Fitting a nanobody to an aminoglycoside phosphotransferase domain-containing protein

The surface this nanobody covers consists of one face of a helix near the target's N-terminus, short stretches of strand, and the loops around them. It mixes small and aliphatic side chains with charged groups. The target is an aminoglycoside phosphotransferase domain-containing protein from Actinomycetes.

Target sequence: MNLAELARVLELIGIAPQVLALGGHADYSWCVEQAADGSWEVYWLERGNKNSLVRLNTETDACHQLLGRLAYSQLLAGAIRPASAPTS

Starting nanobody: DVQLVESGGGLVQPGGSLRLSCAASGFTISDYLMGWFRQAPGKEREFIGAIFKNSDSTFYAVSVKGRFTISRDNSKNTLYLQMNSLRPEDTAVYYCAATKRVYTAKAEAYDYWGQGTLVTVSS

All structures and binding effects described here are predicted by computation, and none has been measured. Residues are numbered sequentially along each chain, not by an antibody scheme. Every mutation is in the nanobody, and each mutant is built from and compared with the incumbent, the best design so far.

What happens when A105S adds a hydroxyl to CDR3? The mutant is expected to be a weaker binder. Neither it nor the starting design can be placed reliably on the target, so no contacts explain the difference.

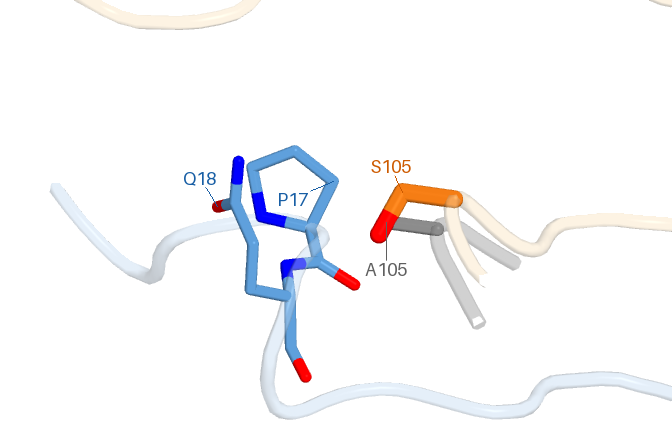
A105S is shown near target Pro17 and Gln18, with the old side chain gray, the new one orange and the target's residues blue. Dashes in these pictures mark polar contacts in a single prediction; only those that persist from model to model count as bonds in the text.

How does the nanobody fare with S57W in CDR2 and K106L in CDR3? The pair is predicted to diminish binding, and the starting design stays. Both mutations replace polar side chains with hydrophobic ones, but with no dependable model of either complex, the cause is unknown.

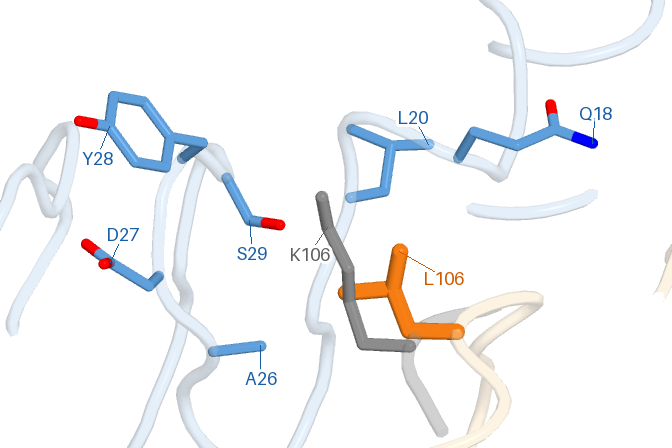
K106L is shown with target Gln18, Leu20 and Ala26 through Ser29.

What if two serines become aspartates, through S30D in CDR1 and S57D in CDR2? The calculation favors this mutant, which becomes the incumbent. The nanobody now takes a defined position, with its Asp57 lying against Arg8 of the target helix in a salt bridge. Its Asp30 makes no consistent contact. The charge pairing is the likelier explanation, although neither mutation is tested alone.

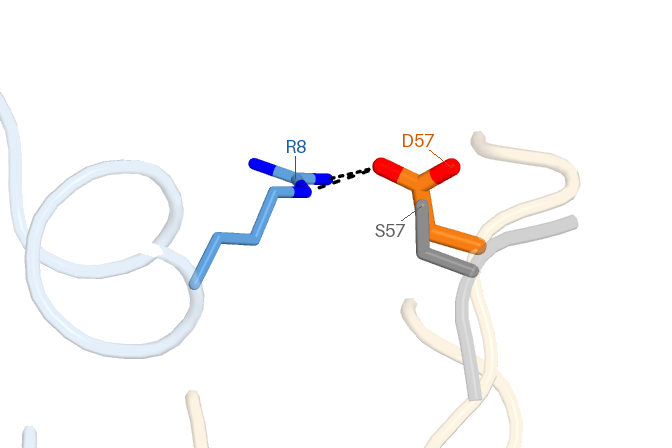
S57D is shown beside target Arg8.

What do V102P and Y103V do to CDR3? They are predicted to diminish binding greatly and are dropped. In the incumbent, Val102 rests on target Leu3 and Ala4, while Tyr103 touches target Ala7, Pro17, Leu20 and Leu22. Both also hydrogen bond, backbone to backbone, with target Leu22. The mutant has no reliable placement. Proline lacks an amide hydrogen and restricts the backbone, so it may disrupt this pairing, though the smaller side chain at 103 could also contribute.

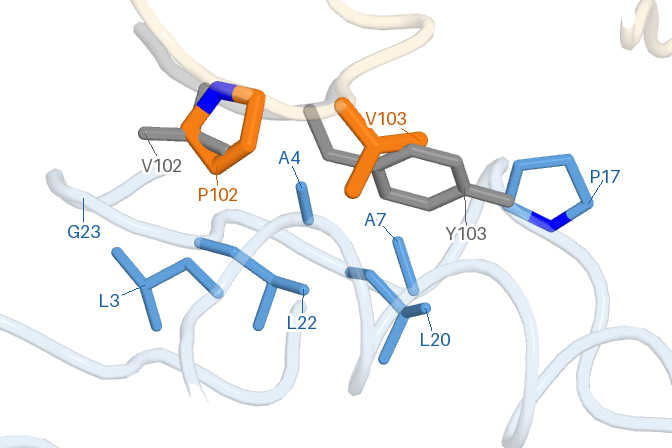
V102P and Y103V are shown among target Leu3, Ala4, Ala7, Pro17, Leu20 and Leu22.

How does CDR2 respond to F52A with D57E? The mutant is disfavored by the calculation. The incumbent's Phe52 covers target Ala4 and Ala7, and its Asp57 pairs with target Arg8, whereas the mutant's position is uncertain. Alanine removes the ring and glutamate holds the same charge farther out, so lost packing or altered salt bridge geometry could be responsible.

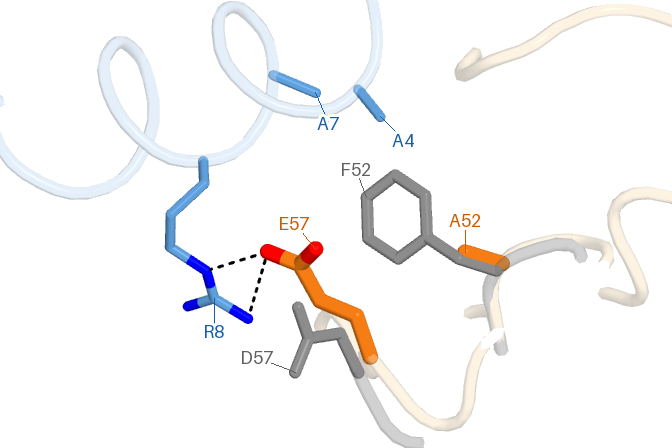
F52A and D57E are shown with target Ala4, Ala7 and Arg8.

What if leucines replace two aromatic residues, through F52L and Y103L? This mutant is expected to be a much stronger binder and takes over as incumbent. Its Leu52 still touches target Ala4 but no longer Ala7. Its Leu103 keeps the backbone hydrogen bond and packing with target Leu22, giving up the tyrosine's other contacts.

Elsewhere, nanobody Phe59 settles onto target Ala7, Arg8 and Glu11. Nanobody Ala105 leaves target Pro17, and nanobody Lys106 and Glu108 lose their hydrogen bonds to the backbone of target Asp27. The smaller, still hydrophobic leucines may let CDR2 sit better on the helix, but the credit cannot be divided between them.

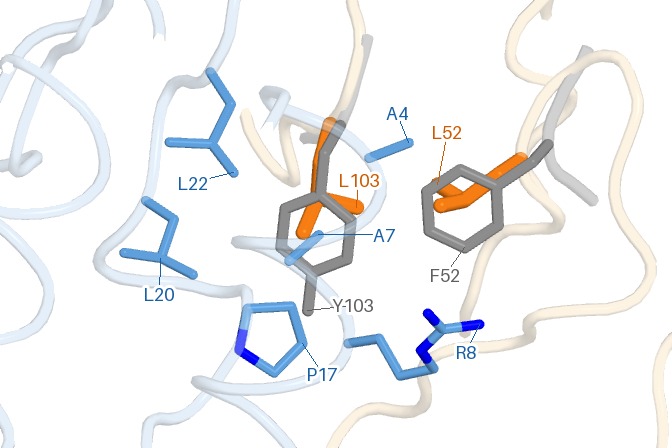
F52L and Y103L are shown with target Ala4, Ala7, Arg8, Pro17, Leu20 and Leu22.

What does removing a methyl group with A105G do? It is predicted to boost binding and is carried forward. Where Ala105 leans on target Gln18, Gly105 forms a backbone-to-backbone hydrogen bond with target Pro17. Nanobody Thr104 gains a hydrogen bond to the backbone of target Leu20, and nanobody Leu103 shifts its packing from target Leu22 to Ala7. The nanobody's Lys106 trades a hydrogen bond with target Gln18 for packing, and its Phe59 leaves target Pro17. Glycine's small size and flexibility probably let CDR3 follow the target backbone more closely.

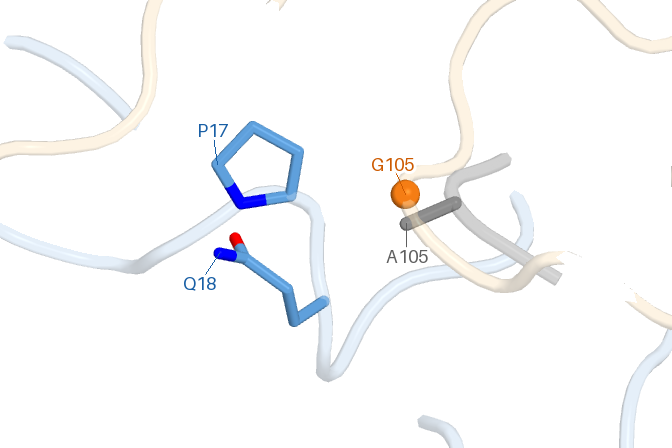
A105G is shown next to target Pro17 and Gln18.

How does a more hydrophobic CDR3, with T104V and A109L, compare? The calculation strongly disfavors it. Val104 touches target Ala21 but lacks the hydroxyl with which Thr104 bonds to the backbone of target Leu20. Leu109 presses on target His25 and Ala26, which Ala109 only grazes. Nanobody Arg101 also loses its hydrogen bond to target His25, while nanobody Lys106 gains bonds to target Gln18 and Tyr28. The new contacts apparently fail to repay the lost ones, though either mutation could be at fault.

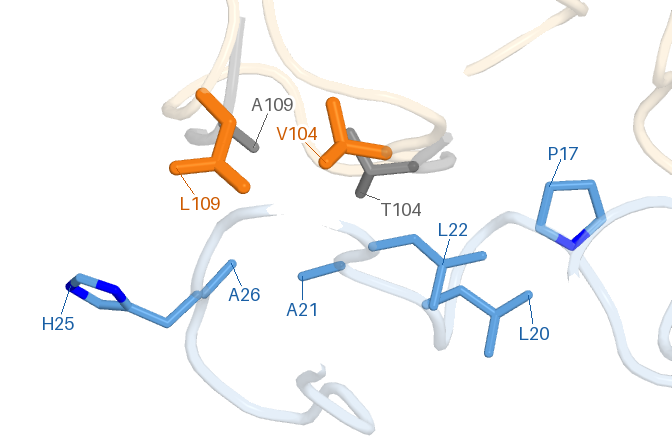
T104V and A109L are shown with target Leu20, Ala21, His25 and Ala26.

What comes of adding charges to CDR2 with L52K and T58D? The mutant is expected to be a far weaker binder. In the incumbent, Leu52 lies on target Ala4 and the backbone of Thr58 hydrogen bonds to target Arg8, but the mutant yields no trustworthy complex. A charged lysine seems a poor partner for an alanine methyl group, and the aspartate may disturb the neighboring backbone.

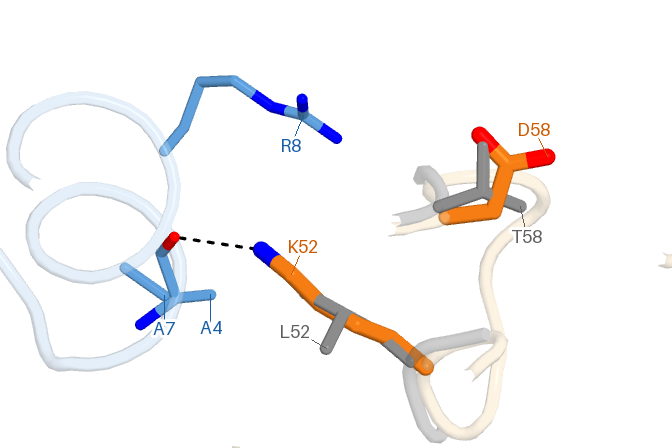
L52K and T58D are shown near target Ala4, Ala7 and Arg8.

What if the charges in CDR3 are rearranged by R101T and E108K? Predicted binding falls sharply. The incumbent's Arg101 lies over target Gly24 and hydrogen bonds to the backbone of target His25. Its Glu108 contacts target Ala26 and Asp27, with the bond to the Asp27 backbone present again. The mutant cannot be positioned with confidence. Threonine may be too short to stand in for arginine, and the charge reversal may add a cost.

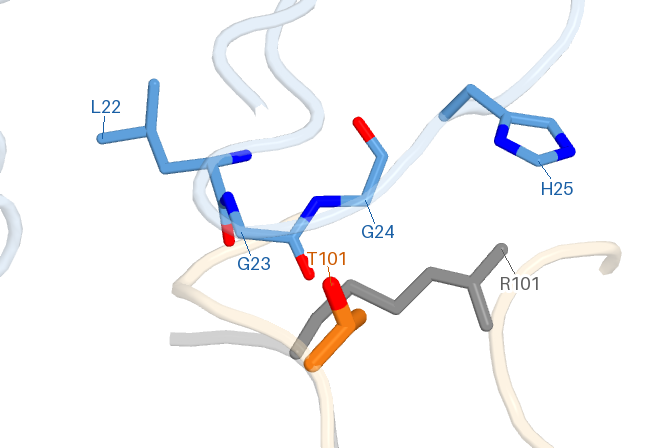
R101T is laid onto the earlier design's pose, beside target Leu22, Gly23, Gly24 and His25.

What is the effect of a glycine in CDR2, through F59G? It is predicted to diminish binding greatly. Phe59 spreads across target Ala7, Arg8 and Glu11, whereas Gly59 merely brushes target Glu11 and Pro17. The nanobody also loses its Leu52 contact with target Ala4 and its Thr58 bond to target Arg8, despite some new packing elsewhere. Since this mutation stands alone, it suggests that the ring both covers the helix and steadies its neighbors there.

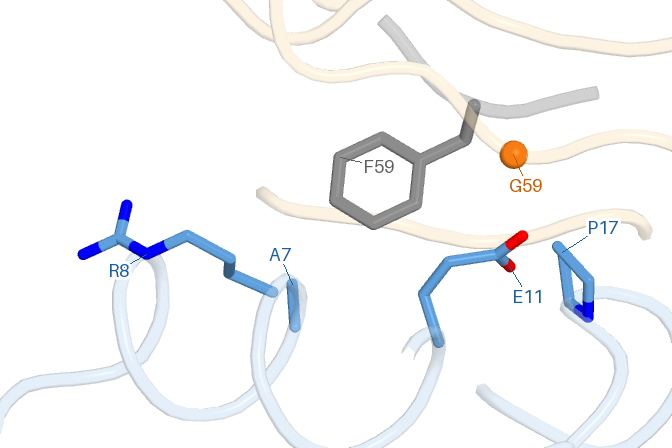
F59G is shown with target Ala7, Arg8, Glu11 and Pro17.

How do R101K and A109P fare together? They are heavily disfavored by the calculation. The incumbent's Arg101 engages target Gly24 and His25, and its Ala109 skims target His25 and Ala26, while the mutant finds no clear placement. Lysine keeps the charge but lacks arginine's flat, hydrogen-bonding guanidinium group, and proline may reshape the loop. Either could explain the result.

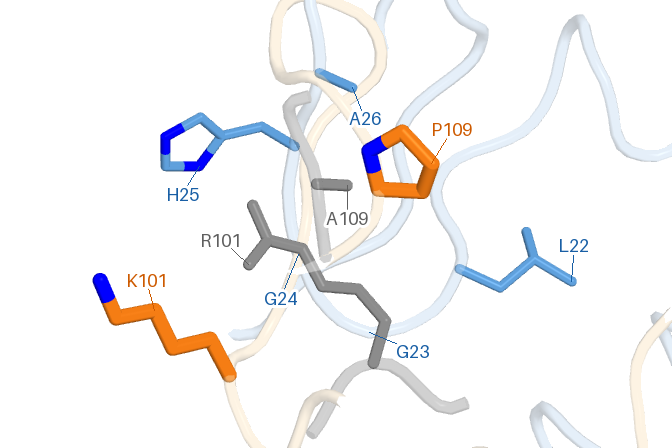
R101K and A109P are laid onto the earlier design's pose, beside target Leu22 through Ala26.

What about R101V combined with G105S? This mutant is expected to bind much more weakly. Val101 still touches target Gly24 but cannot make arginine's hydrogen bond to target His25. Ser105 contacts target Gln18 and bonds to its backbone, in place of glycine's bond to target Pro17. The nanobody also loses the bonds from Thr104 to target Leu20 and from Thr58 to target Arg8. Much of this reverses the shifts seen with A105G, hinting that a side chain at 105 displaces the loop, although losing arginine may matter as much.

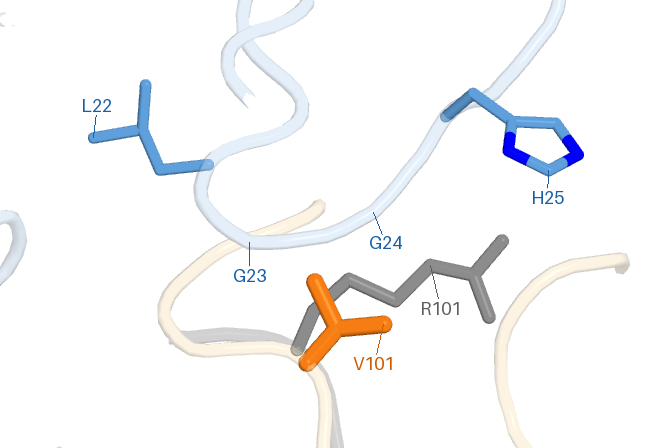
R101V is shown with target Leu22, Gly23, Gly24 and His25.

Does shortening a hydrophobic side chain with L52V make a difference? It is predicted to diminish binding, so leucine stays. Val52 has no lasting contact where Leu52 meets target Ala4, and nanobody Thr58 loses its backbone bond to target Arg8. Valine appears too short to reach the helix.

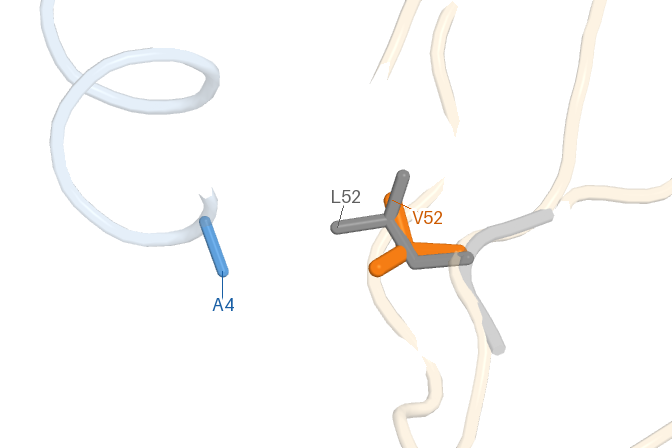
L52V is shown beside target Ala4.

What happens when L103D puts an acid into CDR3? The calculation strongly disfavors the mutant. Leu103 rests on target Ala7 while its backbone pairs with target Leu22, and with Asp103 no convincing complex emerges. Burying a carboxylate in such nonpolar surroundings probably costs too much, since it must shed water without gaining a charged partner.

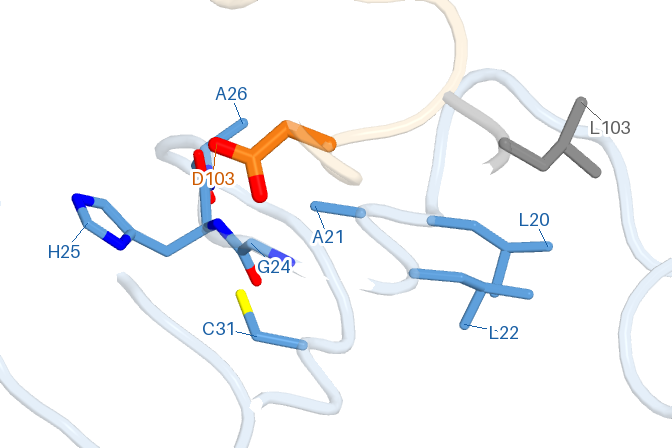
L103D is laid onto the earlier design's pose, near target Leu20, Ala21, Leu22 and Gly24 through Ala26.

Does shortening an acidic side chain with E108D make a difference? Predicted binding is about the same, and the incumbent is kept. Glu108 touches target Ala26 and Asp27 and bonds to the latter's backbone, whereas Asp108 makes no persistent contact. Nanobody Lys106 also loses its bond to target Asp27. These contacts therefore seem to contribute little.

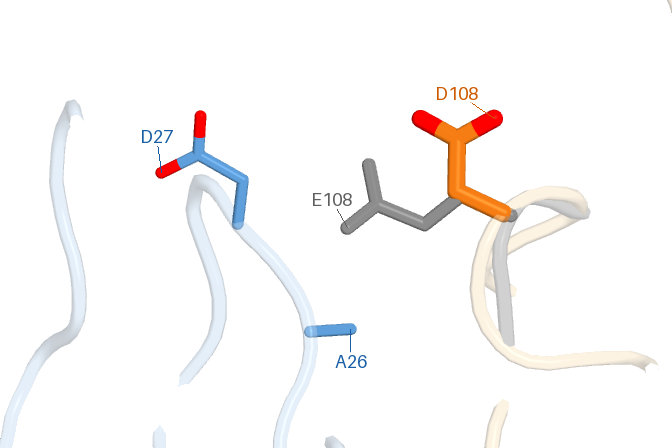
E108D is shown with target Ala26 and Asp27.

The best design overall carries S30D, F52L, S57D, Y103L and A105G. It has a confidently modelled interface and is expected to be a far stronger binder than the starting nanobody.

Final sequence: DVQLVESGGGLVQPGGSLRLSCAASGFTIDDYLMGWFRQAPGKEREFIGAILKNSDDTFYAVSVKGRFTISRDNSKNTLYLQMNSLRPEDTAVYYCAATKRVLTGKAEAYDYWGQGTLVTVSS

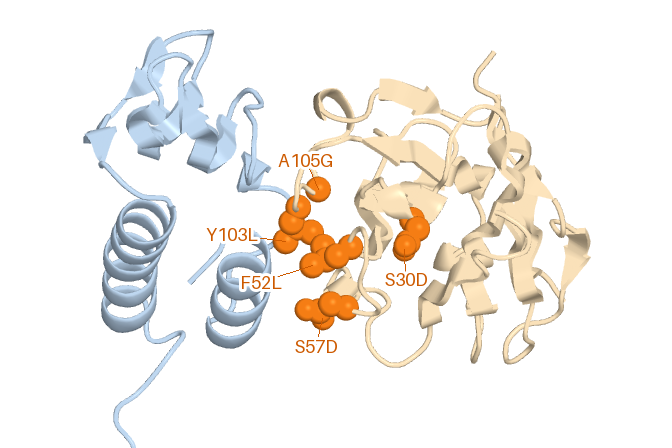
The whole final complex is shown with the target pale blue, the nanobody pale orange and the side chains that differ from the start as orange spheres.

Against this target's helix, the predictions favor hydrophobic cover bordered by complementary charges. The nanobody's Phe59 lays a ring across target Ala7, Arg8 and Glu11, its Leu52 reaches target Ala4, and its Asp57 and the backbone of Thr58 engage target Arg8. In the framework, Lys65 forms a salt bridge with target Glu11 and Phe47 covers target Pro17 and Gln18, though neither is tested by mutation.

Along the target's strand and loops, the predictions favor a CDR3 that hydrogen bonds to the backbone. Aliphatic Val102 and Leu103 pair with target Leu22, the Thr104 hydroxyl meets target Leu20, Gly105 fits against target Pro17, and long, polar Arg101 reaches target His25. Nanobody position 108 accepts either acid. The clearest changes to avoid are removing the ring at 59, shortening the leucine at 52 and placing an acid at 103. Side chains at 105 are also disfavored, and paired mutations warn, less certainly, against proline in CDR3 and against replacing Arg101 or Thr104.